Designing a minibinder against a Vibrionaceae helix-turn-helix protein

The target is a helix-turn-helix domain-containing protein from Vibrionaceae, or possibly one domain of it.

Target sequence: MIRPQNPKLAKISIVTLKQASDLIGLSTKTLREKANEGIYPSTVMSKINGTWMVDTEEWNRWHRAKM

The binding site takes in the target's helical residues K8, K11, K18, Q19 and R32, strand residues I48, T51 and M53, and loop residues I12 through T16, N49 and D55. A 79-residue minibinder meets it with helices 3 and 4.

Starting binder: NNSLKKLKNMSKKDRRKYRIVLAIGRPIVRLVARMARQGLLSSKEANKAVLNITQVTADIMGDHAEETIDELSDVIMAA

Nothing here has been assayed: every structure and every effect on binding is a model's prediction. Each variant is made from, and compared with, the current lead, initially the starting binder. Residues belong to the binder unless marked as the target's.

Variant 1. With R34D and R37W, does the binder become less sticky toward the target? Prediction: no, about equally sticky. Both mutations lie in helix 2, where position 34 has no steady contact with either side chain. R37 only grazes target R3 and P4, whereas tryptophan rests against target K8. Meanwhile N47 loses its packing on target I12, so gain and loss may cancel. Neither mutation is kept.

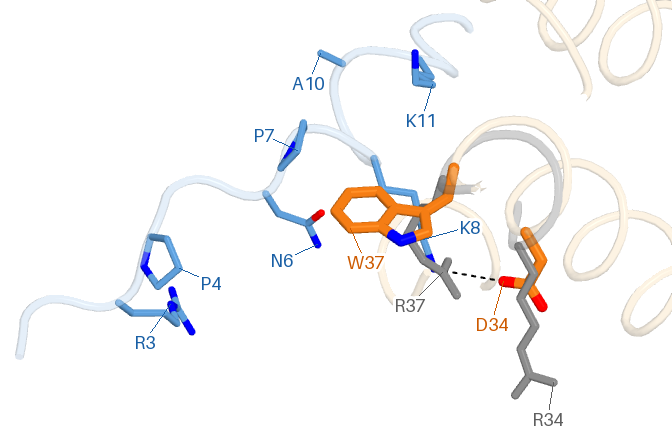
R37W and R34D with target R3, P4 and K8, showing old side chains in gray, new ones in orange and target residues in blue. Only one of the repeated predictions is pictured each time, with dashes for its possible hydrogen bonds; some don't hold up in repeat predictions, and the text doesn't count them.

Variant 2. How does the variant with Q55S and S73M stack up against the current lead? Prediction: ahead of it. In helix 3, position 55 trades packing on target I48 for a backbone hydrogen bond to target N49. In helix 4, serine touches target Q19, while the longer, nonpolar methionine also reaches target V15. Either change could outweigh the packing lost at E66, I69 and M77. Both carry forward.

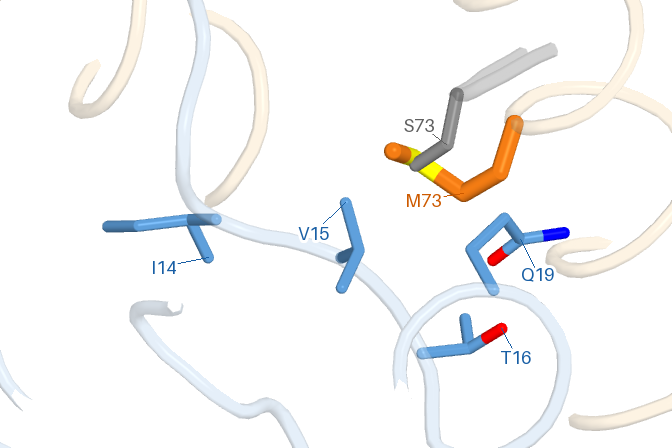
S73M with target I14, V15, T16 and Q19.

Variant 3. What would you anticipate for binding from S55K and E66R? Prediction: a decline. Lysine at 55 packs on target I48 but gives up the bond to target N49. In helix 4, E66 forms a salt bridge with target R32, and arginine replaces that attraction with two neighboring positive charges. Repulsion is a plausible cause, though the two mutations are not separated. The lead stands.

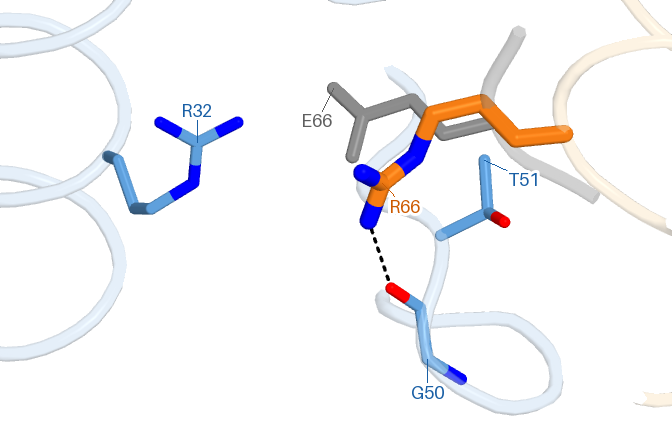
E66R with target R32, G50 and T51.

Variant 4. Do L40A and S42N give better affinity than the current lead has? Prediction: no, about equal affinity. Both sit in the loop before helix 3. Position 40 stays out of steady contact, and position 42 merely shifts from brushing target A10 to brushing target K11. Neither is adopted.

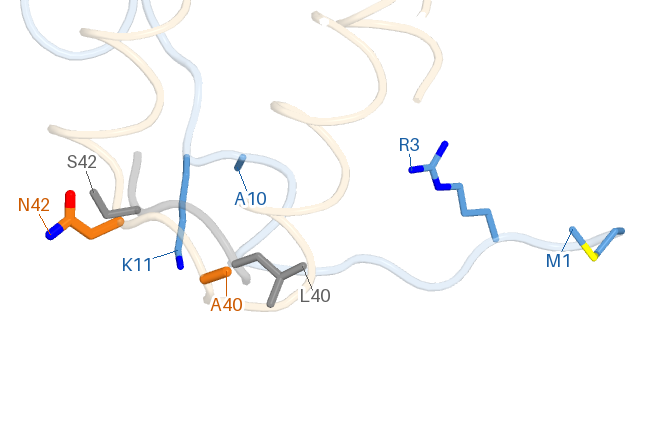
S42N and L40A with target M1, R3, A10 and K11.

Variant 5. Do V50A and T54I improve recognition of the target? Prediction: no, recognition worsens. These helix 3 positions keep their partners, target I12 for 50 and target M53 for 54, while N47 loses a hydrogen bond to the backbone of target I14. Alanine may offer too little nonpolar surface, or isoleucine may fit awkwardly. Both are dropped.

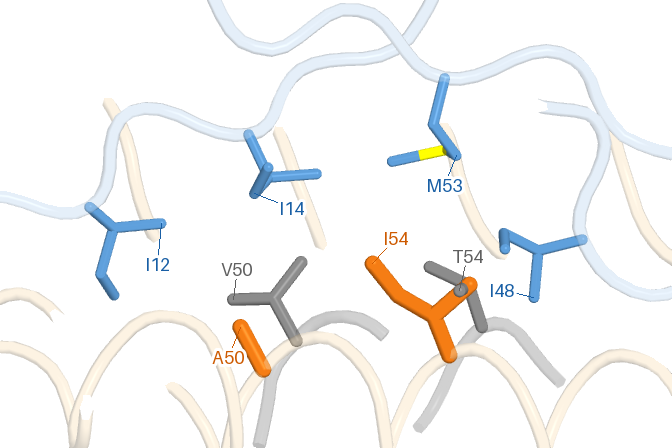
V50A and T54I with target I12, I14, I48 and M53.

Variant 6. Do T54V and I76V make the binder less sticky? Prediction: no, it becomes stickier. Valine resembles threonine with a methyl in place of the hydroxyl, and it extends the packing at 54 from target M53 to target I48 as well. That seems to suit this nonpolar patch, although helix 4 changes too. There, the smaller V76 still touches target I12, M73 shifts its packing to target T16 and gains a backbone bond to target Q19, and M77 regains that glutamine. D59 loses its bond to target N49. Both mutations join the lead.

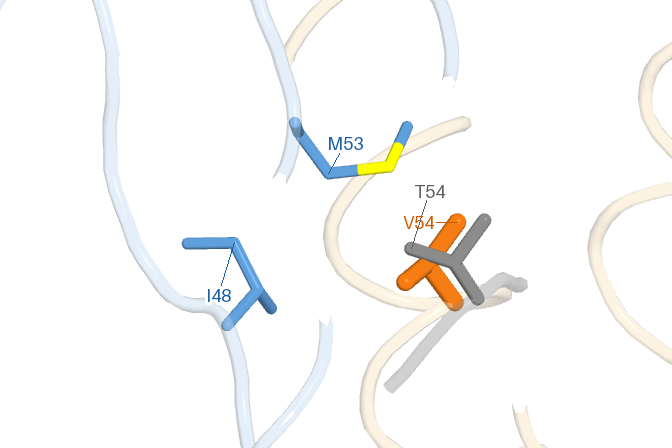
T54V with target I48 and M53.

Variant 7. Where do A36K, N47Q and D59E leave binding relative to the current lead? Prediction: far behind it. N47, in helix 3, hydrogen-bonds to the side chain of target S13 and the backbone of target S13 and I14. Glutamine, one carbon longer, keeps only the packing on target I14, and S43 also loses its bond to target K11. These losses probably outweigh the new bonds from K36 to the backbone of target A10 and K11. Position 59 hardly meets target N49 either way. None is kept.

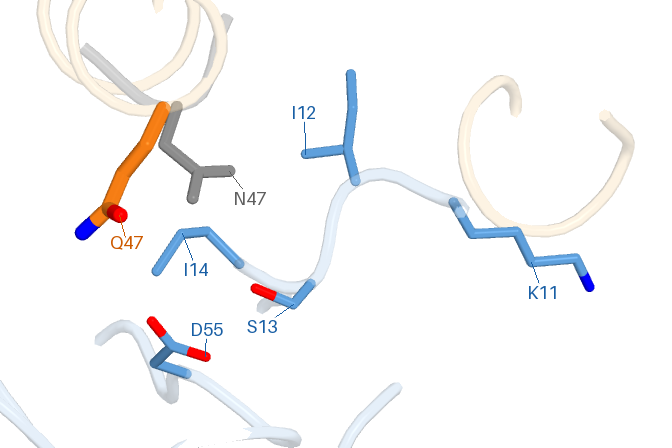
N47Q with target K11, I12, S13 and I14.

Variant 8. If you tried V32I, D59K and M77R, what outcome would you expect? Prediction: an improvement in binding. Positions 32 and 59 remain at the fringe, grazing target I12 and N49 respectively. In helix 4, arginine preserves methionine's packing on target Q19 and adds a hydrogen bond to the backbone of target I12. That long-reaching donor is the likeliest contributor, though it is not tested alone. N47 loses its bond to target I14, and L51 its contact with target I48. All three mutations carry forward.

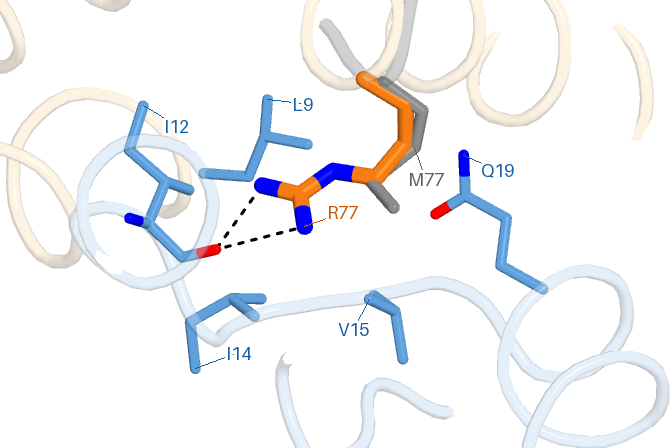
M77R with target L9, I12, V15 and Q19.

Variant 9. Do A23L and V29F raise affinity above that of the current lead? Prediction: no, affinity is poorer. Neither helix 2 position steadily touches the target before or after, and N47 even recovers its bond to target I14. The contacts do not explain the result; the larger side chains might disturb the binder's own packing. The lead is unchanged.

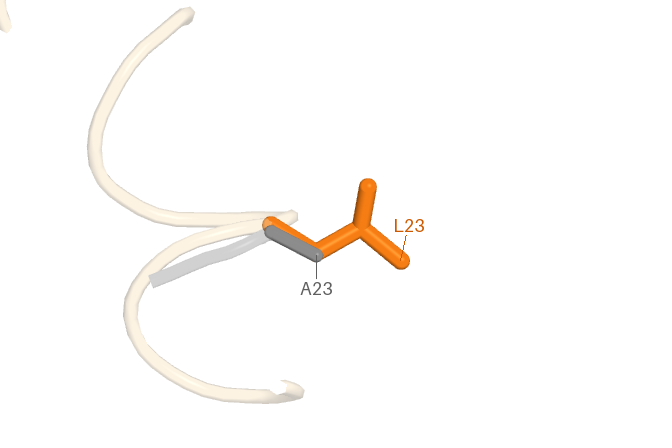
A23L, with no target residue close enough to draw.

Variant 10. Do V29F, R34L and D70N confer better recognition? Prediction: no, it worsens. Positions 29 and 34 stay clear of the target. In helix 4, asparagine retains aspartate's hydrogen bond to target T16 and packing on target K18, while A46 slips off target I12. V29F is shared with variant 9, making it a suspect without proving the case. All are discarded.

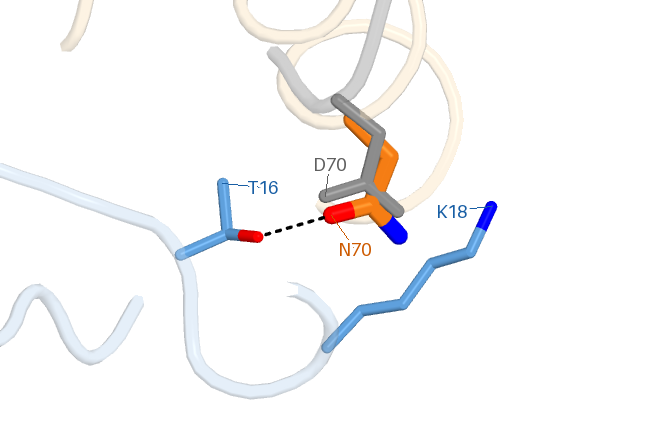
D70N with target T16 and K18.

Variant 11. Is the binder less sticky with S42T and D70N? Prediction: no, about equally sticky. Loop position 42 has no steady partner as serine or threonine. This time N70 only skims target T16 and K18, with no apparent cost from the missing hydrogen bond. That points toward the helix 2 mutations as the trouble in variant 10. The lead stays.

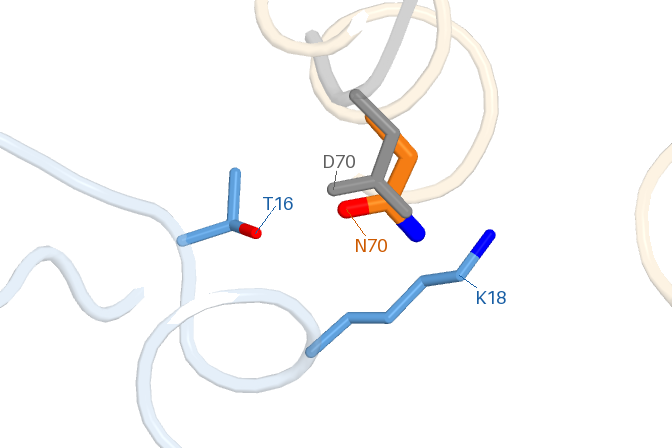
D70N beside target T16 and K18.

Variant 12. How does the combination of S43A, D70K and V76A compare with the current lead on binding? Prediction: far behind it. Alanine at 43, in helix 3, has no hydroxyl to bond with the backbone of target K11 and rests on target A10 instead. K70 loses the bond to target T16 and brings a positive side chain against target K18. A76 scarcely reaches target I12, which A46 also leaves. Any of these could contribute, and none of the mutations is retained.

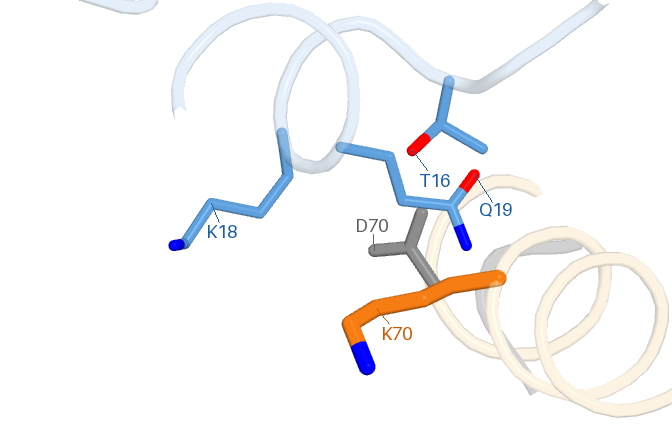
D70K with target T16, K18 and Q19.

Variant 13. What should K6I and Y18F do to binding? Prediction: essentially nothing. These positions, in helices 1 and 2, have no steady target contact in either form. Elsewhere N47 regains its bond to target I14, while A46 and A58 lose their packing, with no evident net effect. Neither mutation is taken up.

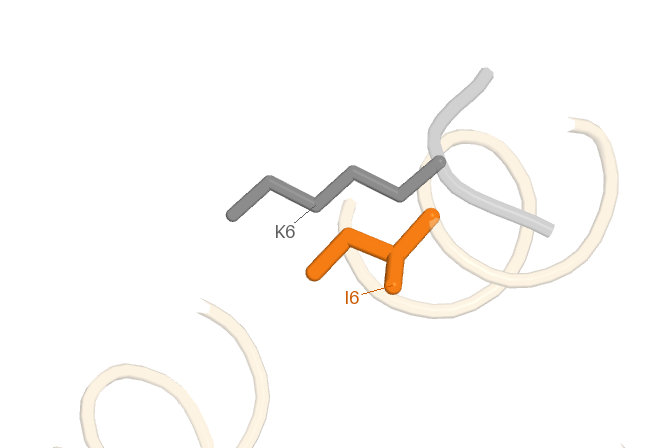
K6I, with no target residue near enough to show.

Variant 14. Do S43D and S55K bring better affinity than the current lead has? Prediction: no, far poorer affinity. Aspartate at 43 touches target K11 but loses serine's bond to its backbone, and it puts a negative charge near target E57. K55 packs on target I48 and keeps the backbone bond to target N49, but lacks serine's additional bond to that residue. D70 also loses target T16 and K18. A small hydroxyl side chain may suit both mutated sites, and both serines stay.

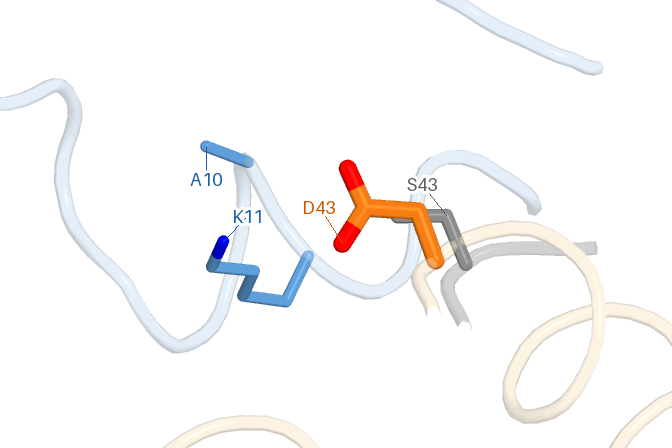
S43D with target A10 and K11.

Variant 15. Is recognition improved by S3P and S42T? Prediction: no, it is essentially unaffected. Position 3, in helix 1, makes no steady contact as serine or proline, and threonine in the loop just brushes target A10. The rest of the interface holds, and so does the lead.

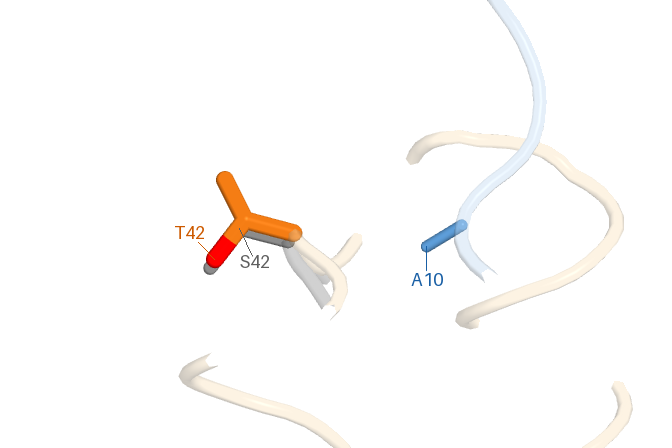
S42T with target A10.

Variant 16. With K48D and D70N, does the binder lose stickiness? Prediction: no, it is about as sticky. Although position 48 is in helix 3, it has no steady target partner with either charge. N70 keeps the bond to target T16 and the packing on target K18, again suggesting that a negative charge is dispensable here. L51 loses contact with target M53. Neither mutation is kept.

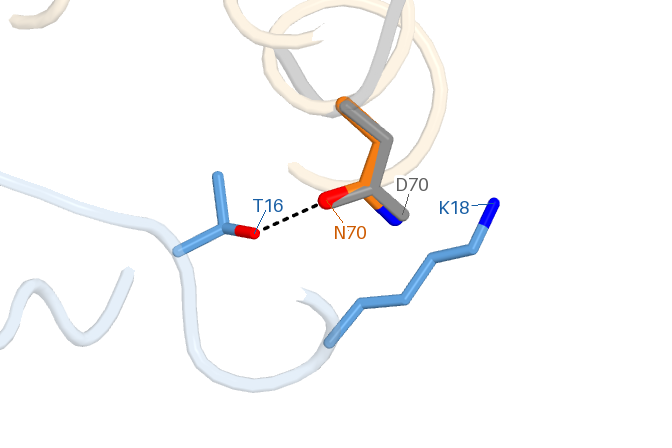
D70N alongside target T16 and K18.

Variant 17. How do L51A and M73N measure up against the current lead? Prediction: behind it on binding. L51, in helix 3, packs on target I14 and M53, whereas alanine only grazes target I14 and I48. N73 hydrogen-bonds to target Q19 and the backbone of target I14, but abandons methionine's packing on target T16 and M53. The new polar contacts apparently cannot repay the lost nonpolar cover. Both are set aside.

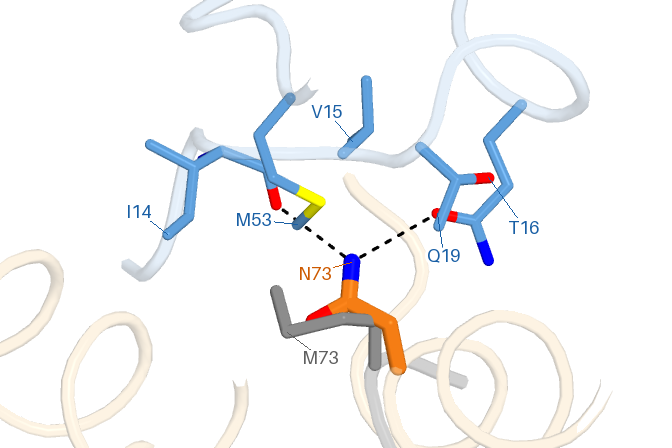
M73N with target I14, T16, Q19 and M53.

Variant 18. What outcome for binding would you anticipate from R37Q and L51Y? Prediction: a decline. Position 37 stays peripheral, moving from target K8 toward target L9 and A10. Tyrosine at 51 lies against target I48 instead of target I14 and M53. Together with variant 17, this suggests that leucine fits here better than a tiny side chain or a bulky ring. The lead remains.

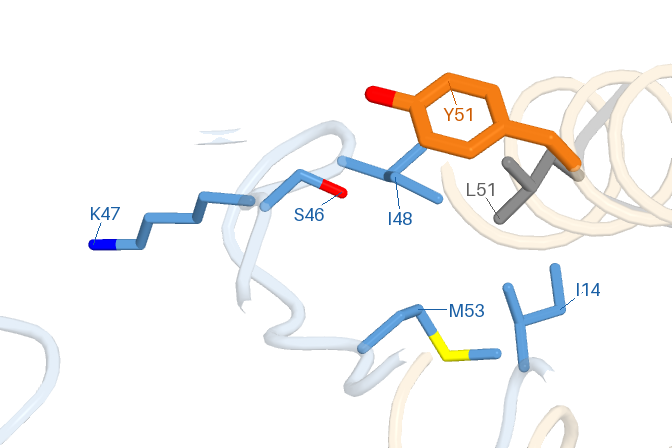
L51Y with target I14, I48 and M53.

Variant 19. Do V50M and R77Y give better affinity than the current lead has? Prediction: no, poorer affinity. Methionine at 50 packs on target I12 just as valine does. Tyrosine at 77 still touches target Q19 but lacks arginine's bond to the backbone of target I12. That loss fits the reading of variant 8, though V50M may share the blame. Neither is adopted.

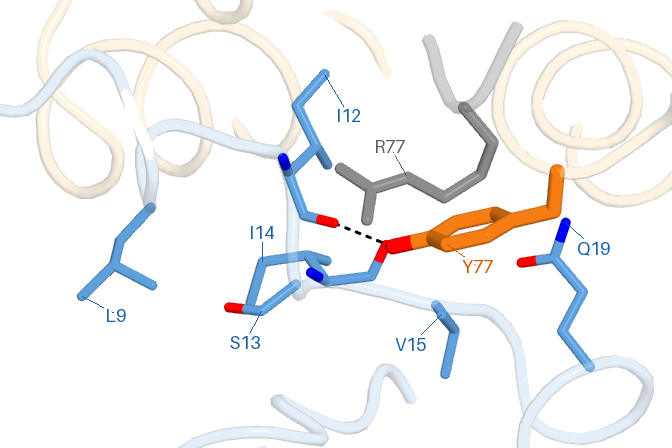
R77Y with target L9, I12, V15 and Q19.

The best design overall is variant 8, carrying V32I, T54V, Q55S, D59K, S73M, I76V and M77R. It is predicted to bind far better than the starting binder, and its interface is modelled with confidence.

Final binder: NNSLKKLKNMSKKDRRKYRIVLAIGRPIVRLIARMARQGLLSSKEANKAVLNIVSVTAKIMGDHAEETIDELMDVVRAA

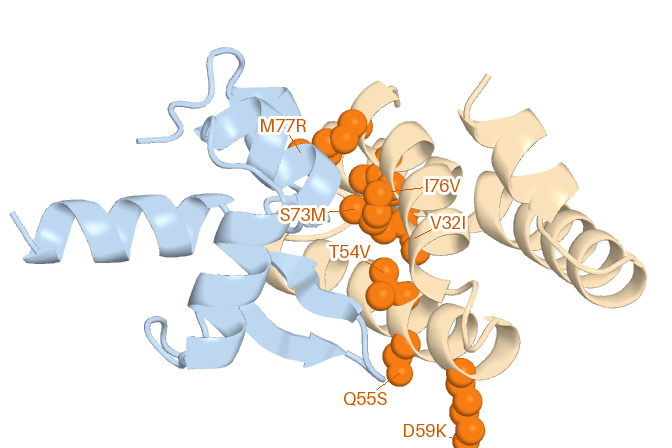
The whole final complex, with the target in pale blue, the binder in pale orange and side chains that differ from the start as orange spheres.

What does this target want from a binder? The predictions favor nonpolar cover from helices 3 and 4: A46, V50 and V76 on target I12, L51 on target I14 and M53, V54 on target I48 and M53, and M73 on target T16 and M53. Around that core they favor polar groups of the right reach: S43, N47 and R77 bonding to the backbone of the target's K11 to S13 loop, S55 bonding to target N49, and acidic E66 facing target R32. Position 70 accepts aspartate or asparagine beside target T16 and K18.

Because the mutations come in groups, individual roles remain inferences. With that caution, the predictions argue against positive charges at 55, 66 or 70, replacing S43 or R77, lengthening N47, shrinking 50, 51 or 76 to alanine, asparagine at 73, and aromatic rings at 29 or 51. The changes tried in helix 1, in the loop before helix 3 and at position 48 make little predicted difference.